# Shaping a minibinder against a Trichinella cystatin domain protein

The target is a cystatin domain-containing protein from Trichinella.

Target sequence: MSAVLFIVVIACLFTNTEESWAAAQRQLGLIKIVIYKKDLAHFEYFHKILEAIDATSPVTYTGTVIFIARMTKCMTSPKMRIKEIYQDCEETGSRLYCTLNYRYQDKPEDYALKCDPIDDSHT

Starting binder: MTVQELVEKTAKEFNEYVEKNGITSSEEQVDVLIEIIDKNAKETSDKKIVLLLWWEFYLLVANTSDEVFDGRVELVDKIHEAMEEFLKSQ

None of these binders was made or tested, so every structure and binding effect here is a prediction.

## Helix 3 and the loop that follows it

Step 1, L59A+F69Y, underperforms the starting design in silico. The binder's Leu59, on helix 3, originally rests against target Leu13, Gln27 and Leu30, while its loop residue Phe69 meets target Leu5. The variant cannot be placed reliably on the target. Alanine may remove useful hydrophobic packing, but the two swaps cannot be judged separately.

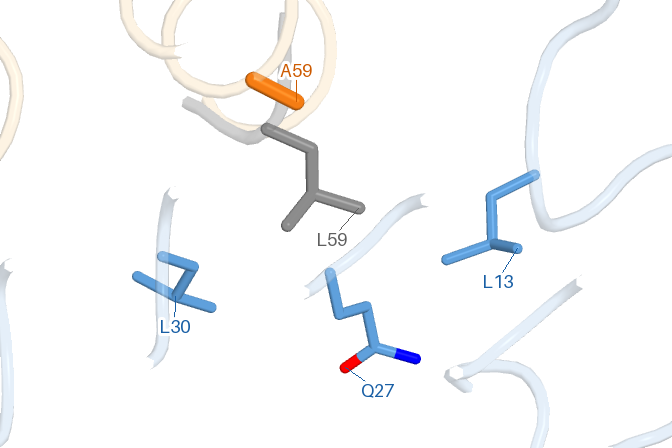
L59A overlaid on the earlier pose, with the old side chain gray, the new one orange, and target Leu13, Gln27 and Leu30 blue. The close-ups each come from a single predicted structure, whose polar contacts are dashed; the text goes by what most predictions agree on, which may be fewer bonds.

Step 2, F69G, outperforms the start in silico and becomes the best design so far. Glycine gives up the contact with target Leu5 and only grazes Arg81. Elsewhere, binder Val73 gains target Ile33 and Tyr36, while helix 1 lets go of target Cys12. A more flexible loop may help helix 4 settle against the target.

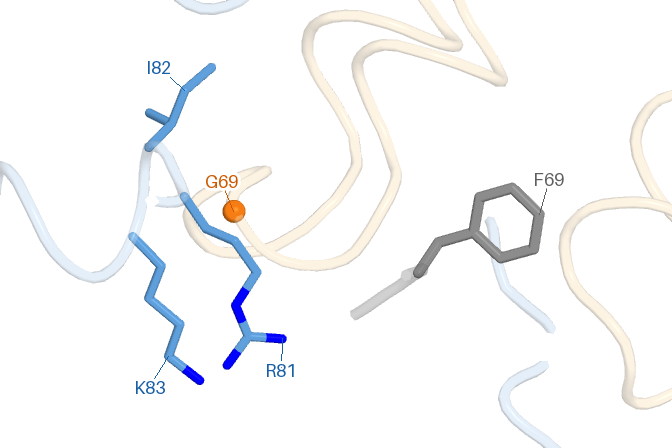
F69G near target Arg81, Ile82 and Lys83, with the old binder overlaid on the new pose.

Step 3, W55H+G71N, is favored by the calculation, and both swaps are kept. Binder Trp55 lies against target Leu30, Tyr102 and Tyr104. The smaller histidine leaves Leu30 but retains both tyrosines and adds a hydrogen bond to Tyr102. Binder position 71 makes no lasting contact before or after. The new bond is a plausible source of the gain, though this step alone cannot establish that.

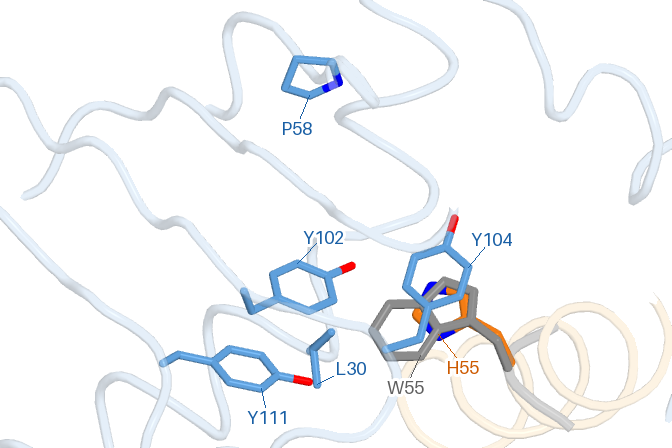
W55H among target Leu30, Pro58, Tyr102, Tyr104 and Tyr111.

Step 4, A62L, is predicted to weaken binding greatly and is dropped. Binder Ala62 fits against target Gly29 and Leu30, whereas the leucine variant yields no dependable arrangement of the complex. Helices can approach very closely at a glycine, so there is probably no room for a branched side chain.

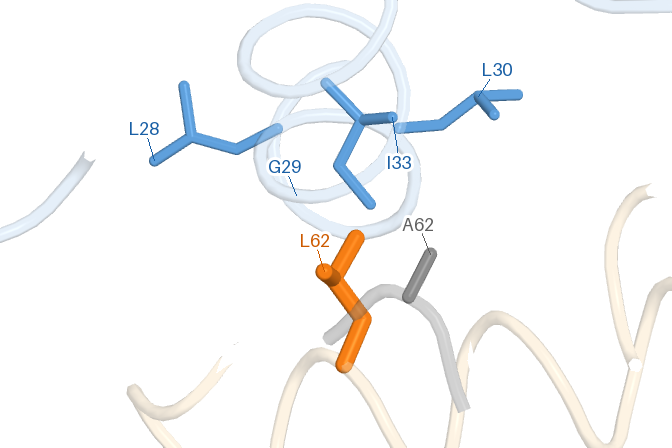
A62L overlaid on the earlier pose, beside target Leu28, Gly29, Leu30 and Ile33.

## The target's N-terminal stretch and neighboring helix

Step 5, Q4F+T64Y, is inferior by the score, and neither swap stays. Binder Gln4 touches target Phe14, but phenylalanine in its place finds no stable partner. Binder Tyr64 keeps threonine's contact with target Leu5 and adds Val4. Meanwhile, binder His80 and Met83 lose target Gln105. These losses may outweigh the added packing, and either swap could be responsible.

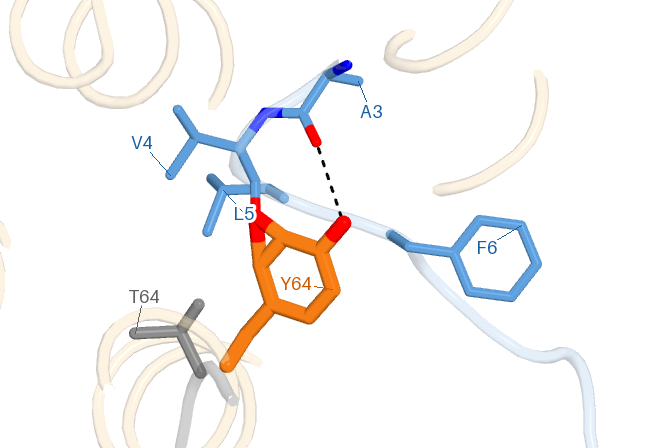
T64Y alongside target Ala3, Val4, Leu5 and Phe6.

Step 6, A62S, is about level by the score, so alanine remains. Serine preserves the contacts with target Gly29 and Leu30 and adds a hydrogen bond to the Leu30 backbone. That bond may only repay the cost of burying a hydroxyl. Together with the leucine result, this suggests that small size matters most here.

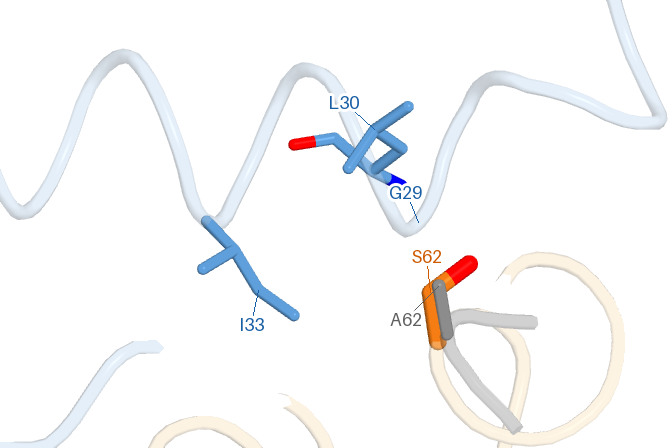
A62S facing target Gly29, Leu30 and Ile33.

Step 7, S26M+T64I, is predicted to strengthen binding, and both swaps join the best design so far. Binder Ser26, on helix 2, only brushes target Ala3, while the longer methionine reaches Leu5. Binder Ile64 meets that same leucine, as threonine did. Surrounding a leucine with more nonpolar surface makes chemical sense, although the credit belongs to the pair.

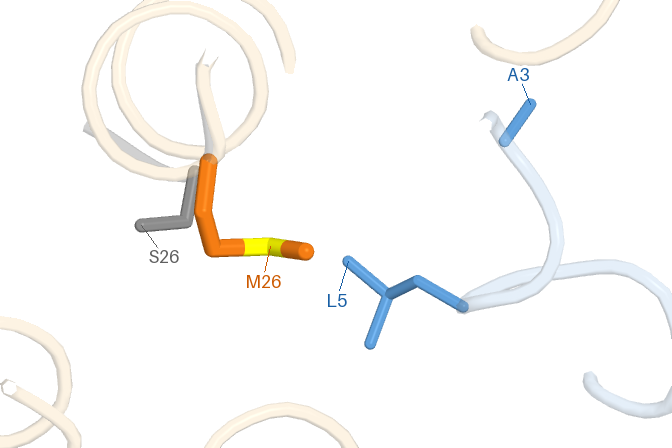
S26M near target Ala3 and Leu5.

## Around the target's Tyr102 and Tyr104

Step 8, M83R, is disfavored by the calculation and set aside. Binder Met83, on helix 4, leans on target Gln105, whereas arginine hydrogen bonds to the backbone of target Tyr104. Two existing bonds disappear, from binder His55 to target Tyr102 and from binder His80 to the target's Asp106 backbone. The new bond seems a poor trade for them.

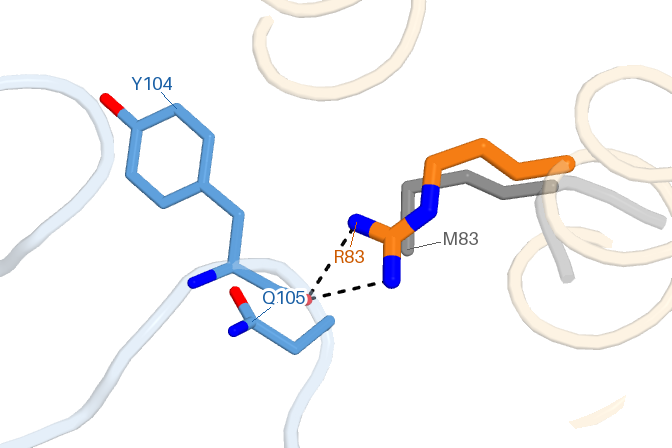
M83R beside target Tyr104 and Gln105.

Step 9, H55W, underperforms by a wide margin in silico, so histidine stays. Restoring tryptophan adds contacts with target Leu30 and Pro58 but removes the hydrogen bond to Tyr102. This reversal isolates one swap from step 3 and supports a real role for His55 in the models. A compact polar ring apparently suits the two tyrosines better than a broader, greasier one.

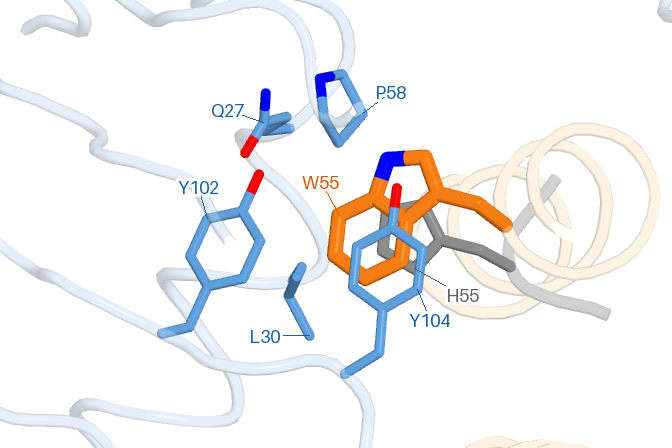
H55W among target Gln27, Leu30, Pro58, Tyr102 and Tyr104.

## Helix 1 and the middle of helix 3

Step 10, Q4E, is inferior by the score and is not kept. Binder Gln4 now only skims target Leu13 and Phe14, and glutamate sits more firmly against Phe14. Farther away, binder Asp66 trades target Lys83 for a salt bridge with Lys32, and binder Val73 loses target Ile82. A charge beside a hydrophobic ring may be costly, but the contacts give no clear cause.

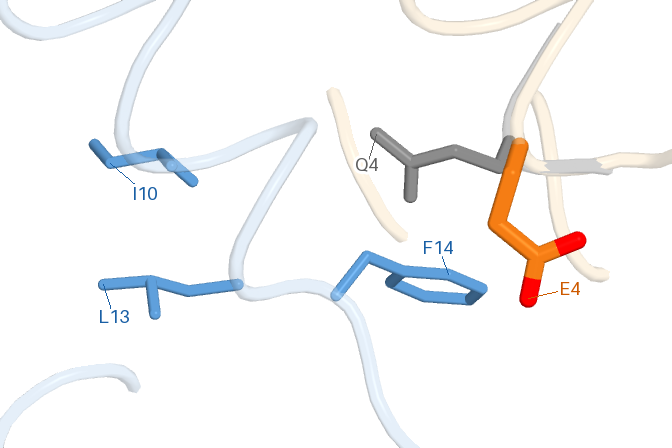
Q4E near target Ile10, Leu13 and Phe14.

Step 11, L59Q, is predicted to weaken binding, so leucine remains. Binder Leu59 spans target Gln27 and Leu30, while glutamine holds only Gln27. The hydrogen bonds from binder His55 and Tyr58 to target Tyr102 and Tyr111 also vanish. This spot appears to need a sizable nonpolar side chain, which is consistent with the alanine variant in step 1.

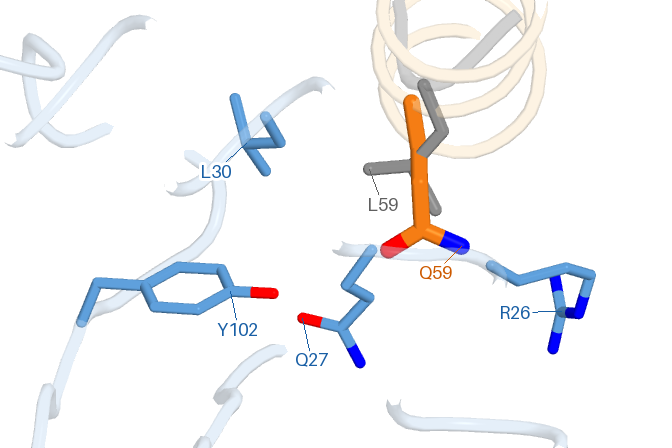
L59Q beside target Arg26, Gln27, Leu30 and Tyr102.

## Helix 4 and the stretch leading into it

Step 12, Q4E+H80E, is strongly disfavored by the calculation and discarded. Binder Glu4 again meets target Phe14. Binder His80 bonds to the backbone of target Asp106 and rests on Lys107, but glutamate gives up both for a contact with Pro108. Since Q4E alone costs less, H80E probably adds to the damage. Glutamate cannot donate a hydrogen bond to a backbone carbonyl, and Asp106 may repel it.

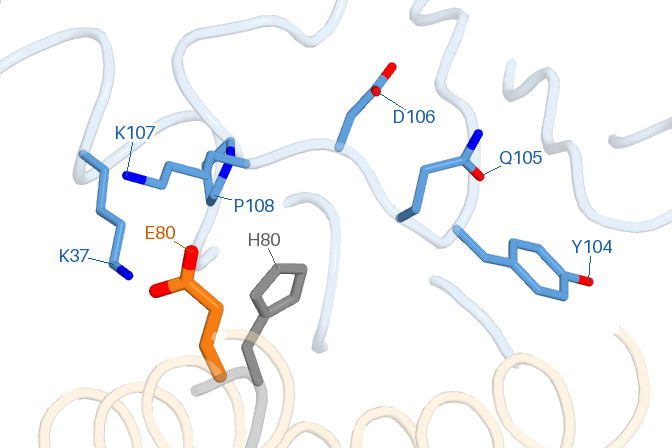
H80E with target Lys37 and the loop from Tyr104 to Pro108.

Step 13, L60W+D66S, underperforms the best design so far in silico and is dropped. At binder position 60, the contact moves from target Val9 to Ile7 and Val8. At position 66, it moves from target Lys83 to Gly29, Lys32 and Ile33. The whole binder shifts, with its Glu67 forming a salt bridge to target Lys32 and its Asn71 bonding to target Tyr36. These new contacts do not explain the decline.

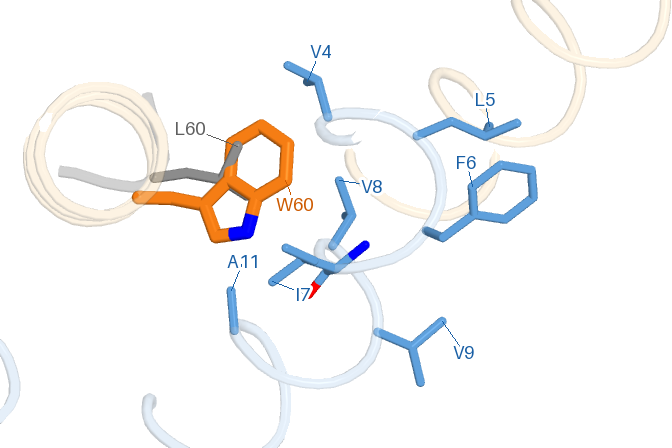
L60W along the target's N-terminal stretch, including Ile7, Val8 and Val9.

Step 14, H80K, leaves predicted binding essentially unchanged, and histidine is retained. Lysine keeps the bond to the target's Asp106 backbone, adds one to the Tyr104 backbone, and touches Pro108 instead of Lys107. Binder Tyr58 and Asn63 each lose a hydrogen bond, perhaps offsetting that gain. Histidine and lysine can both donate hydrogen bonds, which may be what separates them from glutamate.

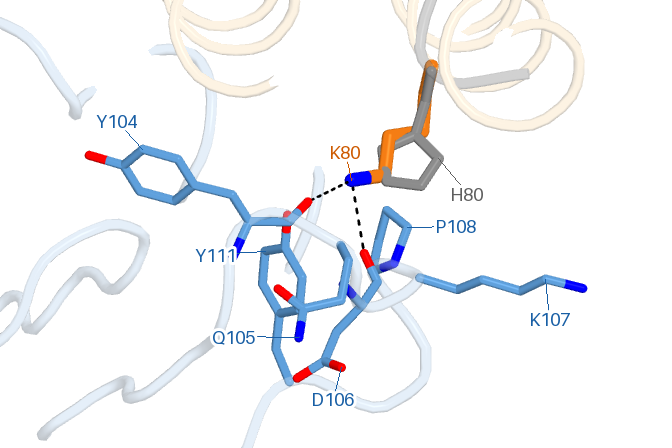
H80K beside target Tyr104 through Pro108, and Tyr111.

Step 15, E8Q+D66F, is far inferior by the score, and neither swap is kept. Binder position 8 has no consistent target partner in either form. Binder Asp66 lies against target Lys83, whereas phenylalanine contacts Lys32, Ile82 and Tyr86. The binder moves, and its His55 switches its hydrogen bond from target Tyr102 to Tyr104. Both variants lacking Asp66 change pose, suggesting it helps position the binder, though each carries a second swap.

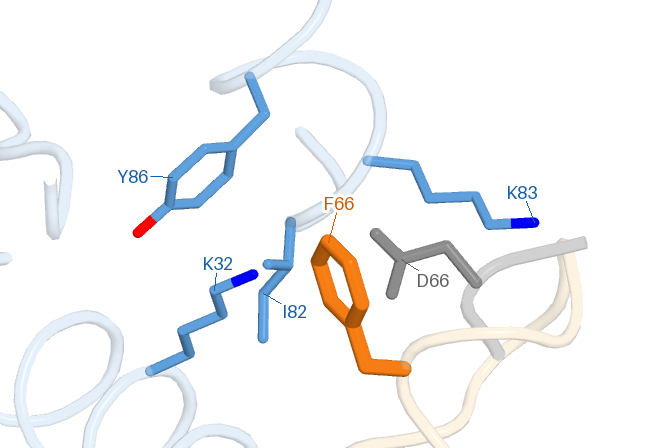
D66F among target Lys32, Ile82, Lys83 and Tyr86, with the old binder overlaid on the new pose.

Step 16, V76A, is superior by the score and is carried forward. Binder Val76 presses against target Ile33, which alanine hardly reaches. A few other contacts fade, including the bond from binder Tyr58 to target Tyr111, but binder Glu84 gains a salt bridge with target Lys107. Less bulk may let helix 4 adjust enough to pair those charges.

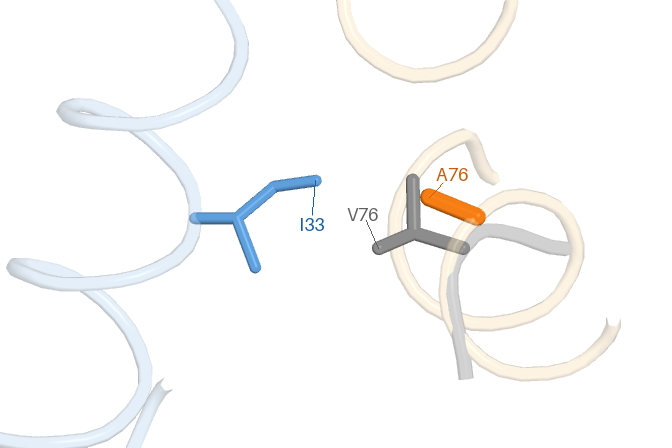
V76A opposite target Ile33.

Step 17, M26S+E84K, is predicted to weaken binding and is not adopted. Binder Met26 now touches target Val4, and serine loses that contact. Binder Lys84 replaces the salt bridge with a positive charge close to target Lys107. Lost packing and charge repulsion are both plausible costs, and this step cannot separate them.

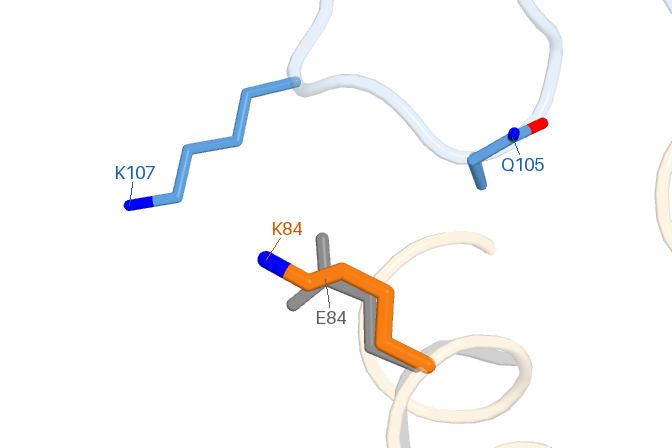
E84K near target Gln105 and Lys107.

## The whole interface

The best design overall comes from step 16 and carries S26M+W55H+T64I+F69G+G71N+V76A. It far outperforms the start in silico, and its interface is predicted with confidence.

Final binder: MTVQELVEKTAKEFNEYVEKNGITSMEEQVDVLIEIIDKNAKETSDKKIVLLLWHEFYLLVANISDEVGDNRVELADKIHEAMEEFLKSQ

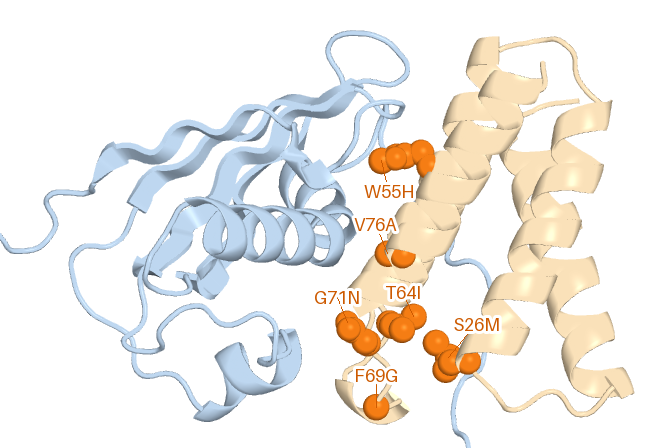
The final complex, with the target pale blue, the binder pale orange, and side chains that differ from the start as orange spheres.

The predictions favor an interface carried mainly by binder helices 3 and 4. On helix 3, they prefer histidine at 55 to bond with target Tyr102, leucine at 59 to cover target Gln27 and Leu30, and alanine or serine at 62 opposite target Gly29. Tryptophan at 55, glutamine at 59 and leucine at 62 are each disfavored alone.

On helix 4, they favor a small alanine at 76, methionine over arginine at 83, and a donor such as histidine or lysine at 80, facing the target's Asp106 backbone. Binder Val73 supplies nonpolar packing, while Asp77 and Glu84 pair with target Lys37 and Lys107. Glutamate at 80 and lysine at 84 look best avoided, though both were tried only alongside other swaps.

At the binder's edges, the calculations prefer glycine at 69. On the weaker evidence of paired swaps, they also favor keeping Asp66 and placing methionine at 26 and isoleucine at 64 against the target's hydrophobic N-terminal stretch. Adding bulk just to touch more of this target is not rewarded in these models: every variant that introduces phenylalanine, tyrosine or tryptophan is disfavored.